Swapping residues in a minibinder against a carboxymuconolactone decarboxylase-like domain-containing protein

The target, possibly one domain of the full protein: MTDFPSHDIDSAPDASKPLLENSQKAFGRLPGLHKVMAESPQVLEGYQVLHKLFTETAFDADEMTVVWQAINVEHECHYCVPAHTGIAKRMKVSDEISDALRDETALPTAKLEALRTFTLRMLRGRGNVTDAQMKEFFNAGYGHRAVLDVILGLAQKTMSNYINHVAETPLDEPVKPLAWTRGKTPVTA

The starting binder, 63 residues long: MKKLTFEEFMALFSSDDYEELLNEEYEENLEEIIEEEGKDNPYASIFATAILKEIRKRRRERR

Backbone model:
Amino acid sequence: MTDFPSHDIDSAPDASKPLLENSQKAFGRLPGLHKVMAESPQVLEGYQVLHKLFTETAFDADEMTVVWQAINVEHECHYCVPAHTGIAKRMKVSDEISDALRDETALPTAKLEALRTFTLRMLRGRGNVTDAQMKEFFNAGYGHRAVLDVILGLAQKTMSNYINHVAETPLDEPVKPLAWTRGKTPVTA
Amino acid sequence: MKKLTFEEFMALFSSDDYEELLNEEYEENLEEIIEEEGKDNPYASIFATAILKEIRKRRRERR
Repeated sequence: MTDFPSHDIDSAPDASKPLLENSQKAFGRLPGLHKVMAESPQVLEGYQVLHKLFTETAFDADEMTVVWQAINVEHECHYCVPAHTGIAKRMKVSDEISDALRDETALPTAKLEALRTFTLRMLRGRGNVTDAQMKEFFNAGYGHRAVLDVILGLAQKTMSNYINHVAETPLDEPVKPLAWTRGKTPVTA
Repeated sequence: MKKLTFEEFMALFSSDDYEELLNEEYEENLEEIIEEEGKDNPYASIFATAILKEIRKRRRERR
């Protein structure tokens, strides 16, 4: 295992310091993911921007959580699944939705299920979705913008999921009660 | 109704009783937080936008 620095504001590269200050102000502490990312100011800034842009899409809180958590679960990110469960609670996404995403069981609406399915097809196929799969997604009520916004969510979460894997980022203390291990055969997309 | 500062918004957002933020009367206040605080801190934009979207969703669902 290669130990990645876990920066605080004082130890971080100069360009990362104001980015970490943003995190400190918003969360009251530095998330472990941000402390690892700070080694590369461009990674830390890119992540903040991708997160902001994804929240500015037309997806509502339920849909954002579906896209995020489908990716986090498929990548088996033990840091991000609890972190986004906490974010979902703050956004009033029901525990039913979070449990279905974490446990890979049925989501409460066909529309949310179609979003999870399409997100996983995009991820697993490395962008190679078929015309039939696109039509299924459109028939569920989504359009071309949503296709691109799923890809935006993929960019955001692949960055954080892979970083947490290579750095073995410890779970943040407030979300330790939400710790997650993938326990069942994955839902087939 | 009193305007929330960004710090007051974050305190309510982080509380177990965050339902107070889902008040349509905060809509303009949240837009102001996004514009003013979000210039230098993306997390002000992220969290305030999430609440604003939920306010607007609930309005639509009342029809």

The site is mostly helical. The binder's third helix runs from target A26, F27 and H34, past K52 and T55, to a loop holding D60, while its first helix and the following loop reach target K25, A26 and R90 through K92. All structures and binding outcomes here come from a computer model, not from measurement. Each trial makes its swaps in the reference, the best design up to that point.

What does F13M/S14E/N29Q do to the starting design? It is predicted to be neutral and is not kept. In the first helix, M13 largely gives up the phenylalanine's contact with target R90, while E14 forms a salt bridge to that arginine, so loss and gain may cancel. Binder position 29 stays off the interface.

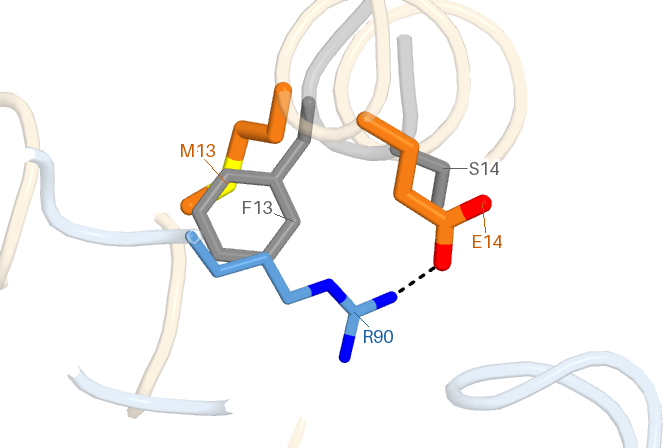
S14E and F13M beside target R90, with old side chains gray, new ones orange and target residues blue. Each close-up shows one of several predicted models, with close polar atoms joined by dashes; the text goes by what most predictions agree on, which may be fewer bonds.

How does F6E/E7Q/N41Q/K53R fare? The variant is far less likely to bind, by the model, which cannot place it reliably. In the reference, binder F6 and E7 engage target K25, binder N41 hydrogen-bonds to target N22, and binder K53 bonds to the target backbone at T55, T57 and F59. Disturbing any of these could be responsible.

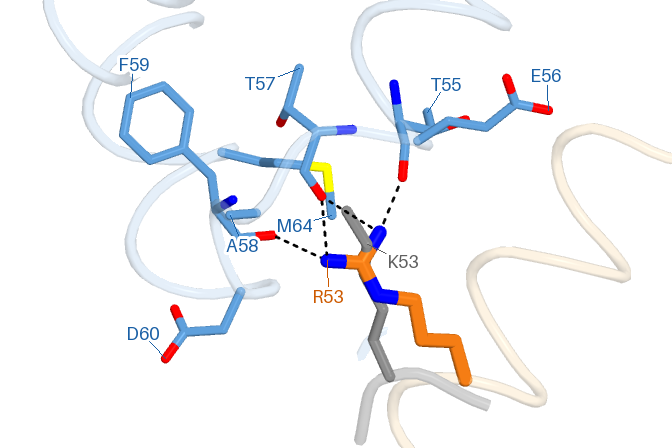
K53R with target T55 through D60 and M64.

What comes of E7D/E19V/Y43F/F47A? It is computed to be strongly unfavorable, leaving no trustworthy complex to inspect. Y43F removes the hydroxyl that presumably bonds to target H34, F47A removes a ring lying against target F27, and E7D shortens the partner of target K25. Lost nonpolar cover is a plausible cause, but the swaps cannot be separated.

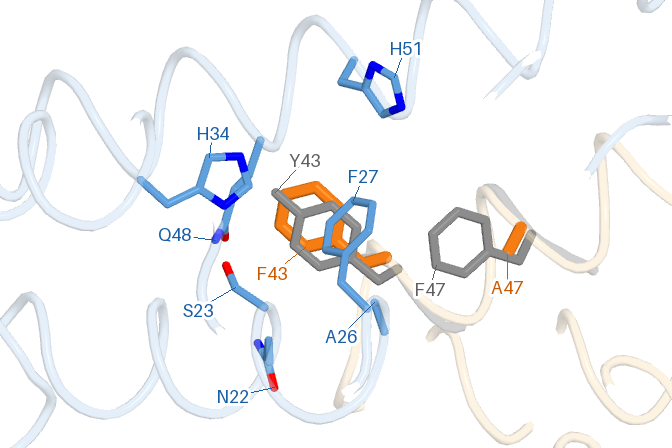
Y43F and F47A among target A26, F27, H34 and Q48.

What about A50M alone? The design is predicted to bind more tightly and becomes the reference. Midway along the third helix, alanine meets only target M91, whereas methionine also reaches target T55. The longer, flexible nonpolar chain probably fills space that alanine leaves empty. Binder I51 also gains contact with target M91, and binder Y18 bonds to the backbone of target R90.

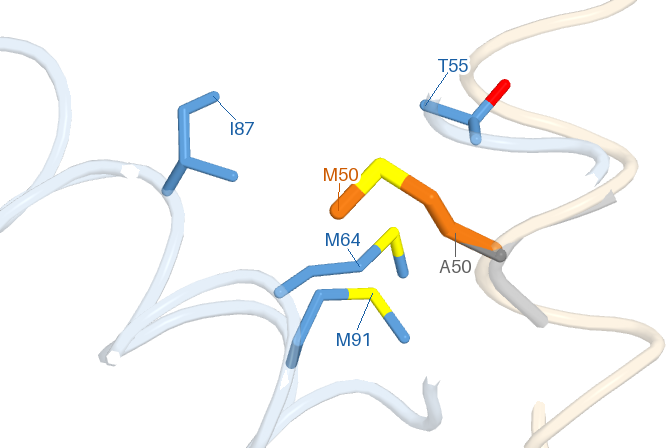
A50M with target T55, M64, I87 and M91.

How does S45Q compare? It is predicted to be deleterious and is dropped. Serine and glutamine both rest against target K52, so the local contact does not explain the result. Farther off, binder F13 and I51 lose target M91 and binder Y18 loses its hydrogen bond, which suggests a shift in how the binder sits.

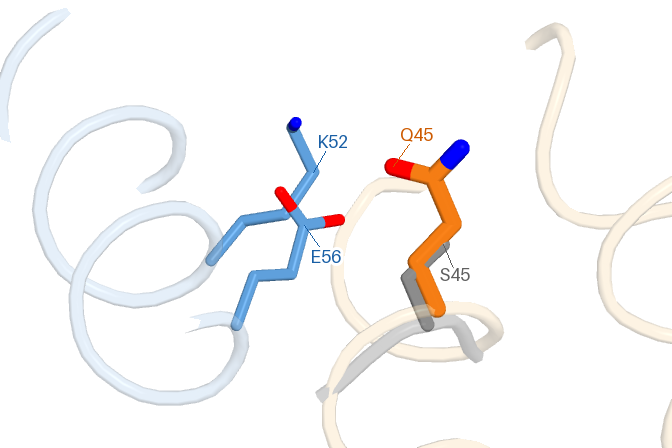
S45Q near target K52 and E56.

What happens with E19G/M50V/K53L/K57Q? Binding is predicted to be far weaker, and the binder's placement becomes uncertain. The swaps remove the charges that binder E19 and K57 pair with target K92 and D60, shorten binder M50, and take away the amine through which binder K53 holds the target backbone. Any of these losses could contribute.

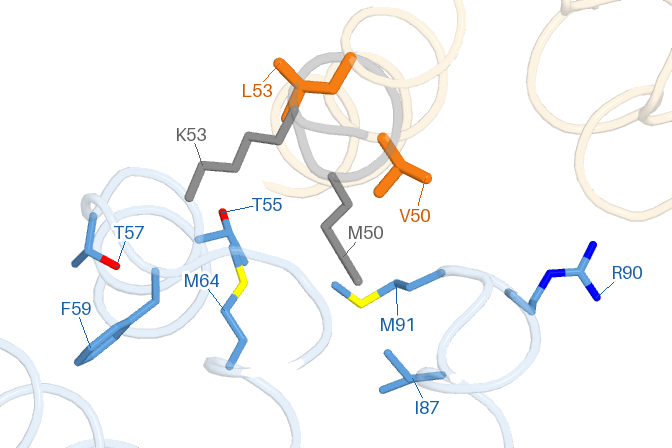
M50V and K53L with target T55, T57, F59, M64 and M91.

What does E54Q change? Computed binding stays about level, and the reference stands. The third-helix glutamate has no lasting partner, while glutamine touches target M91 and hydrogen-bonds to its backbone. Binder I51 loses that same methionine, perhaps offsetting the gain.

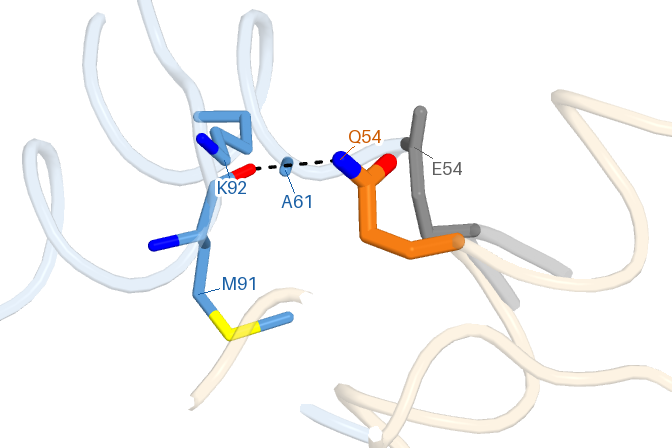
E54Q beside target A61, M91 and K92.

And A44I/E54Q/R63Q? This combination is computed to be favorable, and all three swaps carry forward. Binder I44 reaches target A26, a small nonpolar surface that alanine misses. Binder Q54 meets target A61 and bonds to the M91 backbone, while the binder's last residue stays free. Since E54Q alone changes little, the isoleucine may supply the gain or cooperate with it, though it is not tested separately. The salt bridge from binder E7 to target K25 disappears.

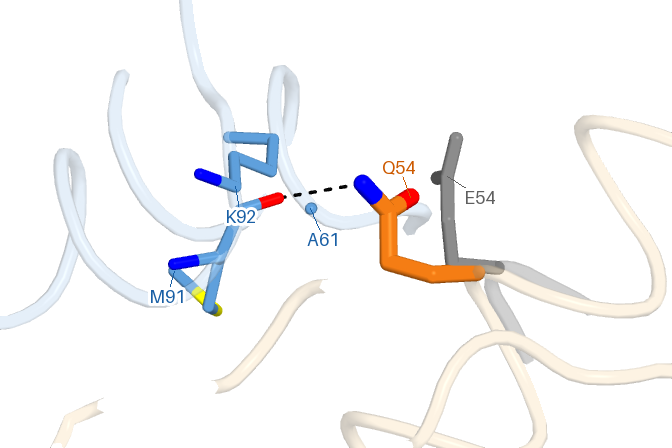
E54Q in the triple variant, with target A61, M91 and K92.

Where does A11E/L22W/I55V lead? The design is more likely to bind, by the model, and takes over as the reference. None of the new side chains keeps contact with the target, and the old leucine only grazes target K92, so the effect appears indirect. The first helix changes partners: binder F6 moves from target K25 to A26, binder M10 from target A26 to M91, and the backbone bond of binder F13 from target R90 to K92.

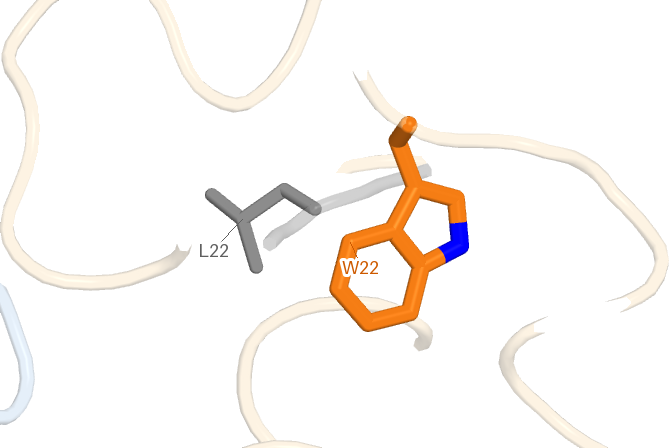
L22W, with the old binder laid onto the new pose and no target residue near enough to draw.

What is the effect of K2R/Y43L/S45A/I46S? It is predicted to be beneficial, and all four swaps join the reference. Early in the third helix, L43 gives up the tyrosine's hydrogen bond to target H34 but nestles among target S23, A26, F27, H34, Q48 and H51, so a compact nonpolar group may fit this hollow better. Binder S46 trades some of the isoleucine's packing for a hydrogen bond to the backbone of target K52. Binder A45 still touches that lysine, and binder R2 is off the interface. No single swap can take the credit.

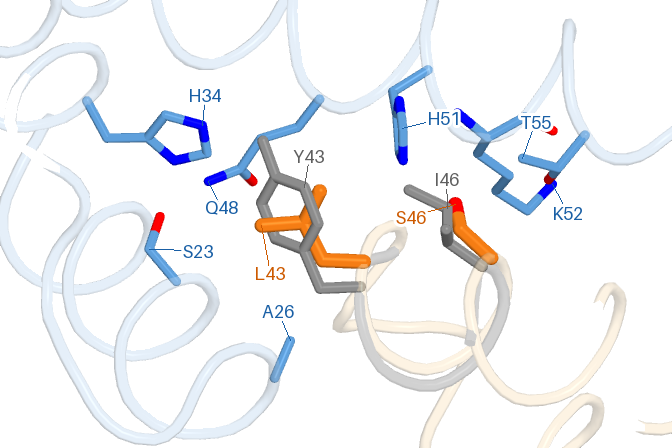
Y43L and I46S with target S23, A26, H34, Q48, H51, K52 and T55.

How does F13L/L43K/A45P/F47M turn out? It is predicted to be severely deleterious, with no dependable arrangement of the two chains. Binder K43 would bring a charge into the leucine's hollow, and P45 could strain the third helix. The other swaps remove rings that cover target A26, F27, M91 and K92. Each is a possible cause.

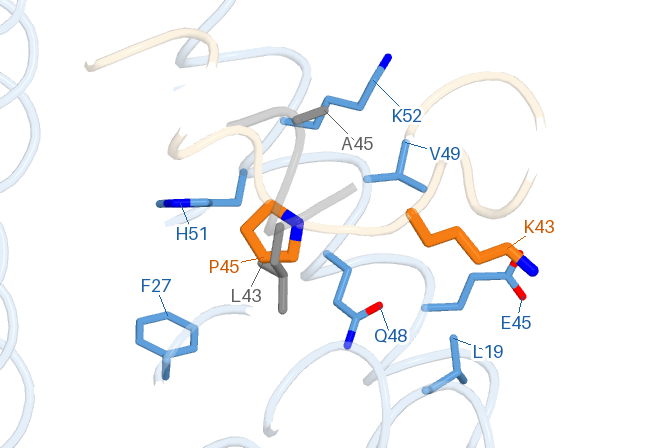
L43K and A45P laid onto the earlier design's pose, near target F27, Q48, H51 and K52.

What follows from L12I/E20L/R59M? The variant is predicted to bind more weakly and is set aside. None of these positions holds the target before or after. Binder K57 loses its packing against target D60, but the contacts offer little explanation.

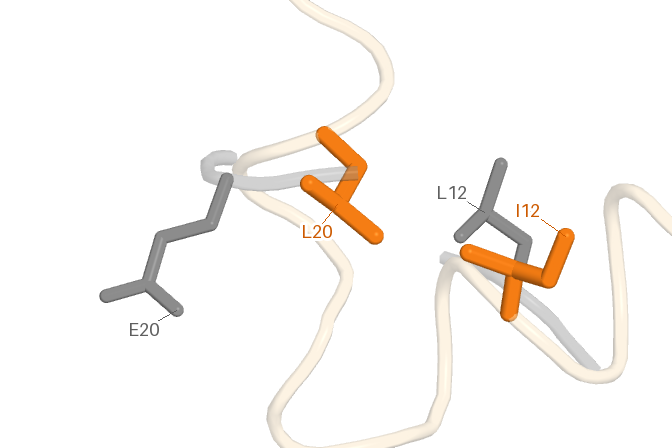
L12I and E20L, with no target residue close enough to show.

What does T5S/E19P/R60E bring? The model sees essentially no difference, so the reference remains. The two loop positions and third-helix position 60 all lie off the interface. Binder S14 picks up target R90, while binder F13 loses its backbone bond to target K92.

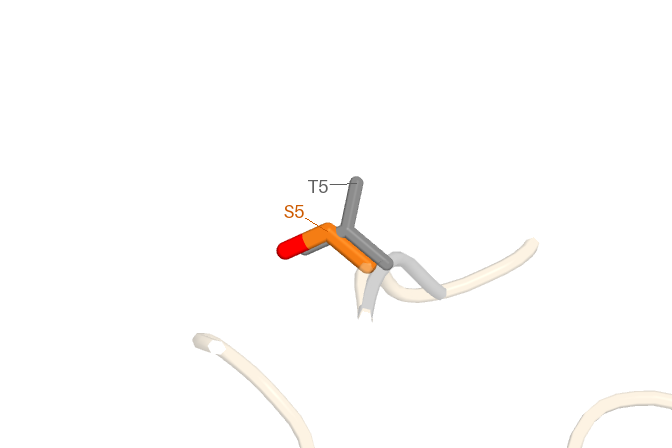
T5S, with no target residue in drawing range.

How does the design respond to F13M/D40N/K53A/Q54Y? It is much less likely to bind, by the model. Binder A53 loses all of the lysine's hydrogen bonds to the backbone of target T55, T57 and F59. Binder Y54 leans on target K92 instead of bonding to M91, and binder M13 keeps its backbone bond without the ring's packing. Binder N40 bonds as before. The lost polar anchors probably matter, though their share is unknown.

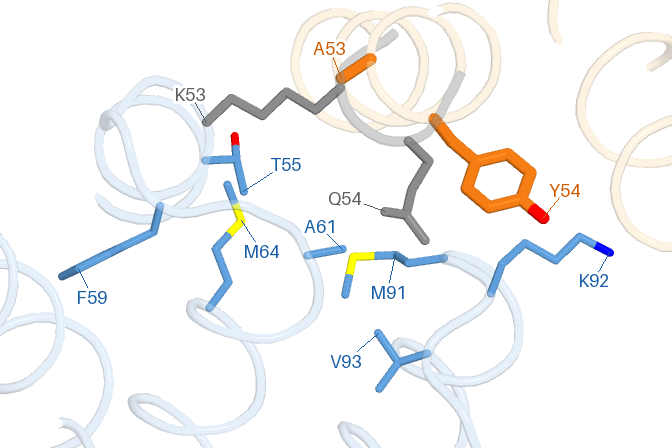
K53A and Q54Y with target T55, F59, A61, M91 and K92.

What of F6Q/L43P/Q54M? This trial is computed to be unfavorable. Binder P43 retains only target F27 and Q48 from the leucine's surroundings, and binder M54 touches target M91 and K92 without the amide's hydrogen bond. Binder Q6 gains a bond to the backbone of target A26, apparently too little to compensate, while binder M10 and F13 slip off target M91.

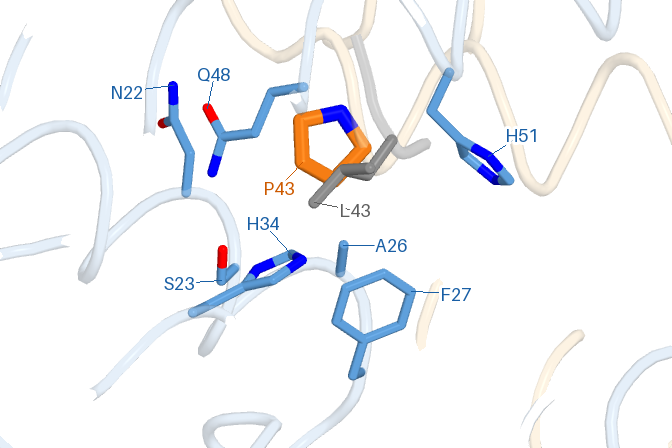
L43P among target S23, A26, F27, H34, Q48 and H51.

What does Q54E do by itself? Predicted binding weakens, so glutamine stays. Glutamate loses both target A61 and the bond to the M91 backbone, plausibly because it cannot donate a hydrogen bond to a carbonyl. Binder M10 and I51 also let go of target M91. The opposite swap is neutral in an earlier reference, so glutamine's value seems to depend on the rest of the binder.

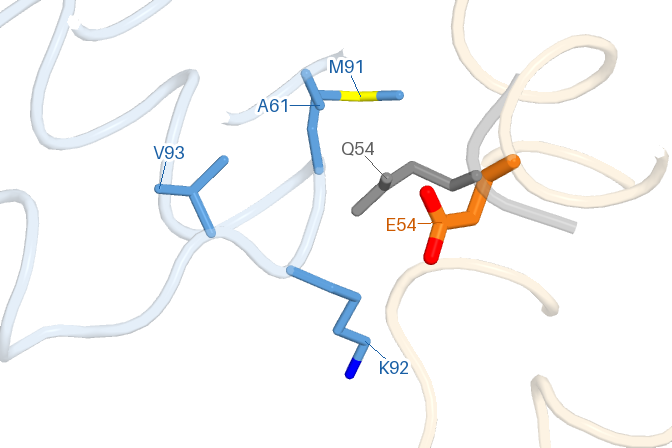
Q54E near target A61, M91, K92 and V93.

How does F13M/D40N/K53S compare? It is predicted to be deleterious. Serine, probably too short to reach, makes none of the lysine's bonds to the target backbone. Binder M13 shifts its packing from target M91 and K92 to R90, while binder N40 keeps its backbone bond to target N22. Every trial replacing binder K53 falls behind, although none changes it alone.

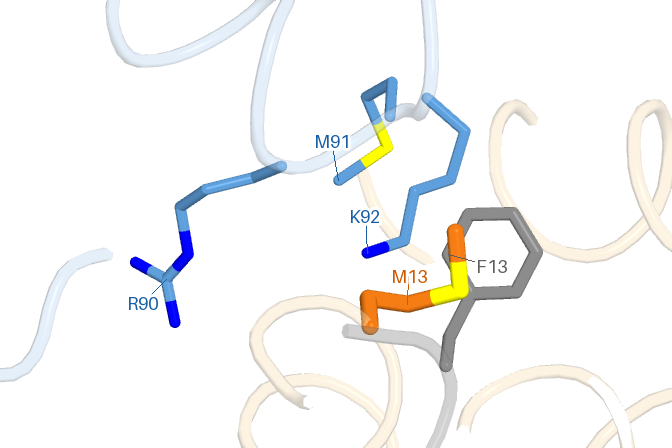
F13M beside target R90, M91 and K92.

What results from F13Y/S15M/A45I? The set is predicted to be neutral and is not adopted. Binder Y13 preserves the ring's contacts and adds a bond to the backbone of target M91, while binder M15 and I45 keep their predecessors' contacts with target K92. Losses elsewhere, including binder M10 against target M91 and binder L43 against target H34, may balance the new bond.

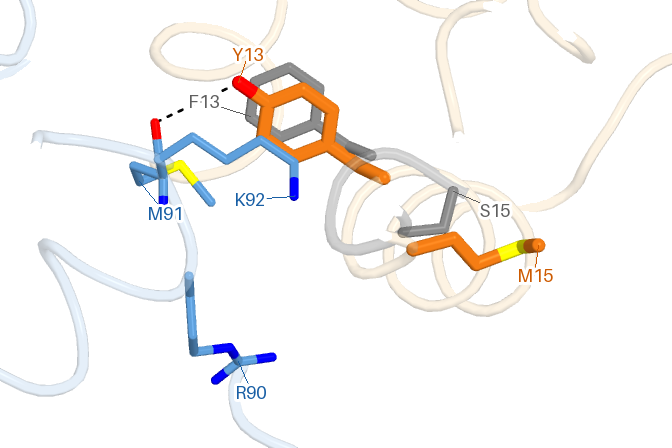
F13Y and S15M with target R90, M91 and K92.

The best design overall comes from the tenth trial and carries K2R/A11E/L22W/Y43L/A44I/S45A/I46S/A50M/E54Q/I55V/R63Q. By the model, it is far more likely to bind than the start.

Its sequence: MRKLTFEEFMELFSSDDYEELWNEEYEENLEEIIEEEGKDNPLIASFATMILKQVRKRRRERQ

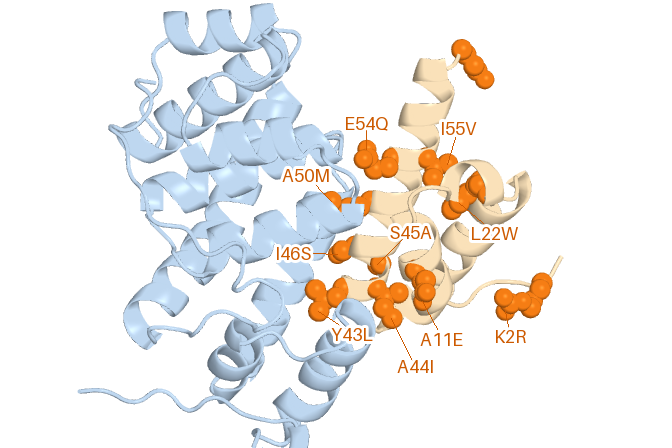
The whole final complex, with the target pale blue, the binder pale orange and side chains that differ from the start as orange spheres.

What does this target want from a binder? The predictions favor a third helix with a well-fitted nonpolar face: leucine at 43 in the hollow by target F27 and H34, isoleucine at 44 and phenylalanine at 47 over target A26, and methionine at 50 among target T55, A61, M64, W68 and M91. Of these, only the methionine is shown to help by itself.

They also favor hydrogen-bond donors facing the target backbone, namely binder S46, K53 and Q54, with binder K57 opposite the acidic target D60 and D62. On the first helix, an aromatic ring at 13 covers target M91 and K92.

The predictions argue against glutamine at binder position 45 and, in the final setting, glutamate at 54. With less certainty, because the swaps come in groups, they disfavor replacing binder K53, removing the ring at 47, and putting lysine or proline at 43. Positions away from the interface deserve care too, since swaps there move predicted binding in both directions.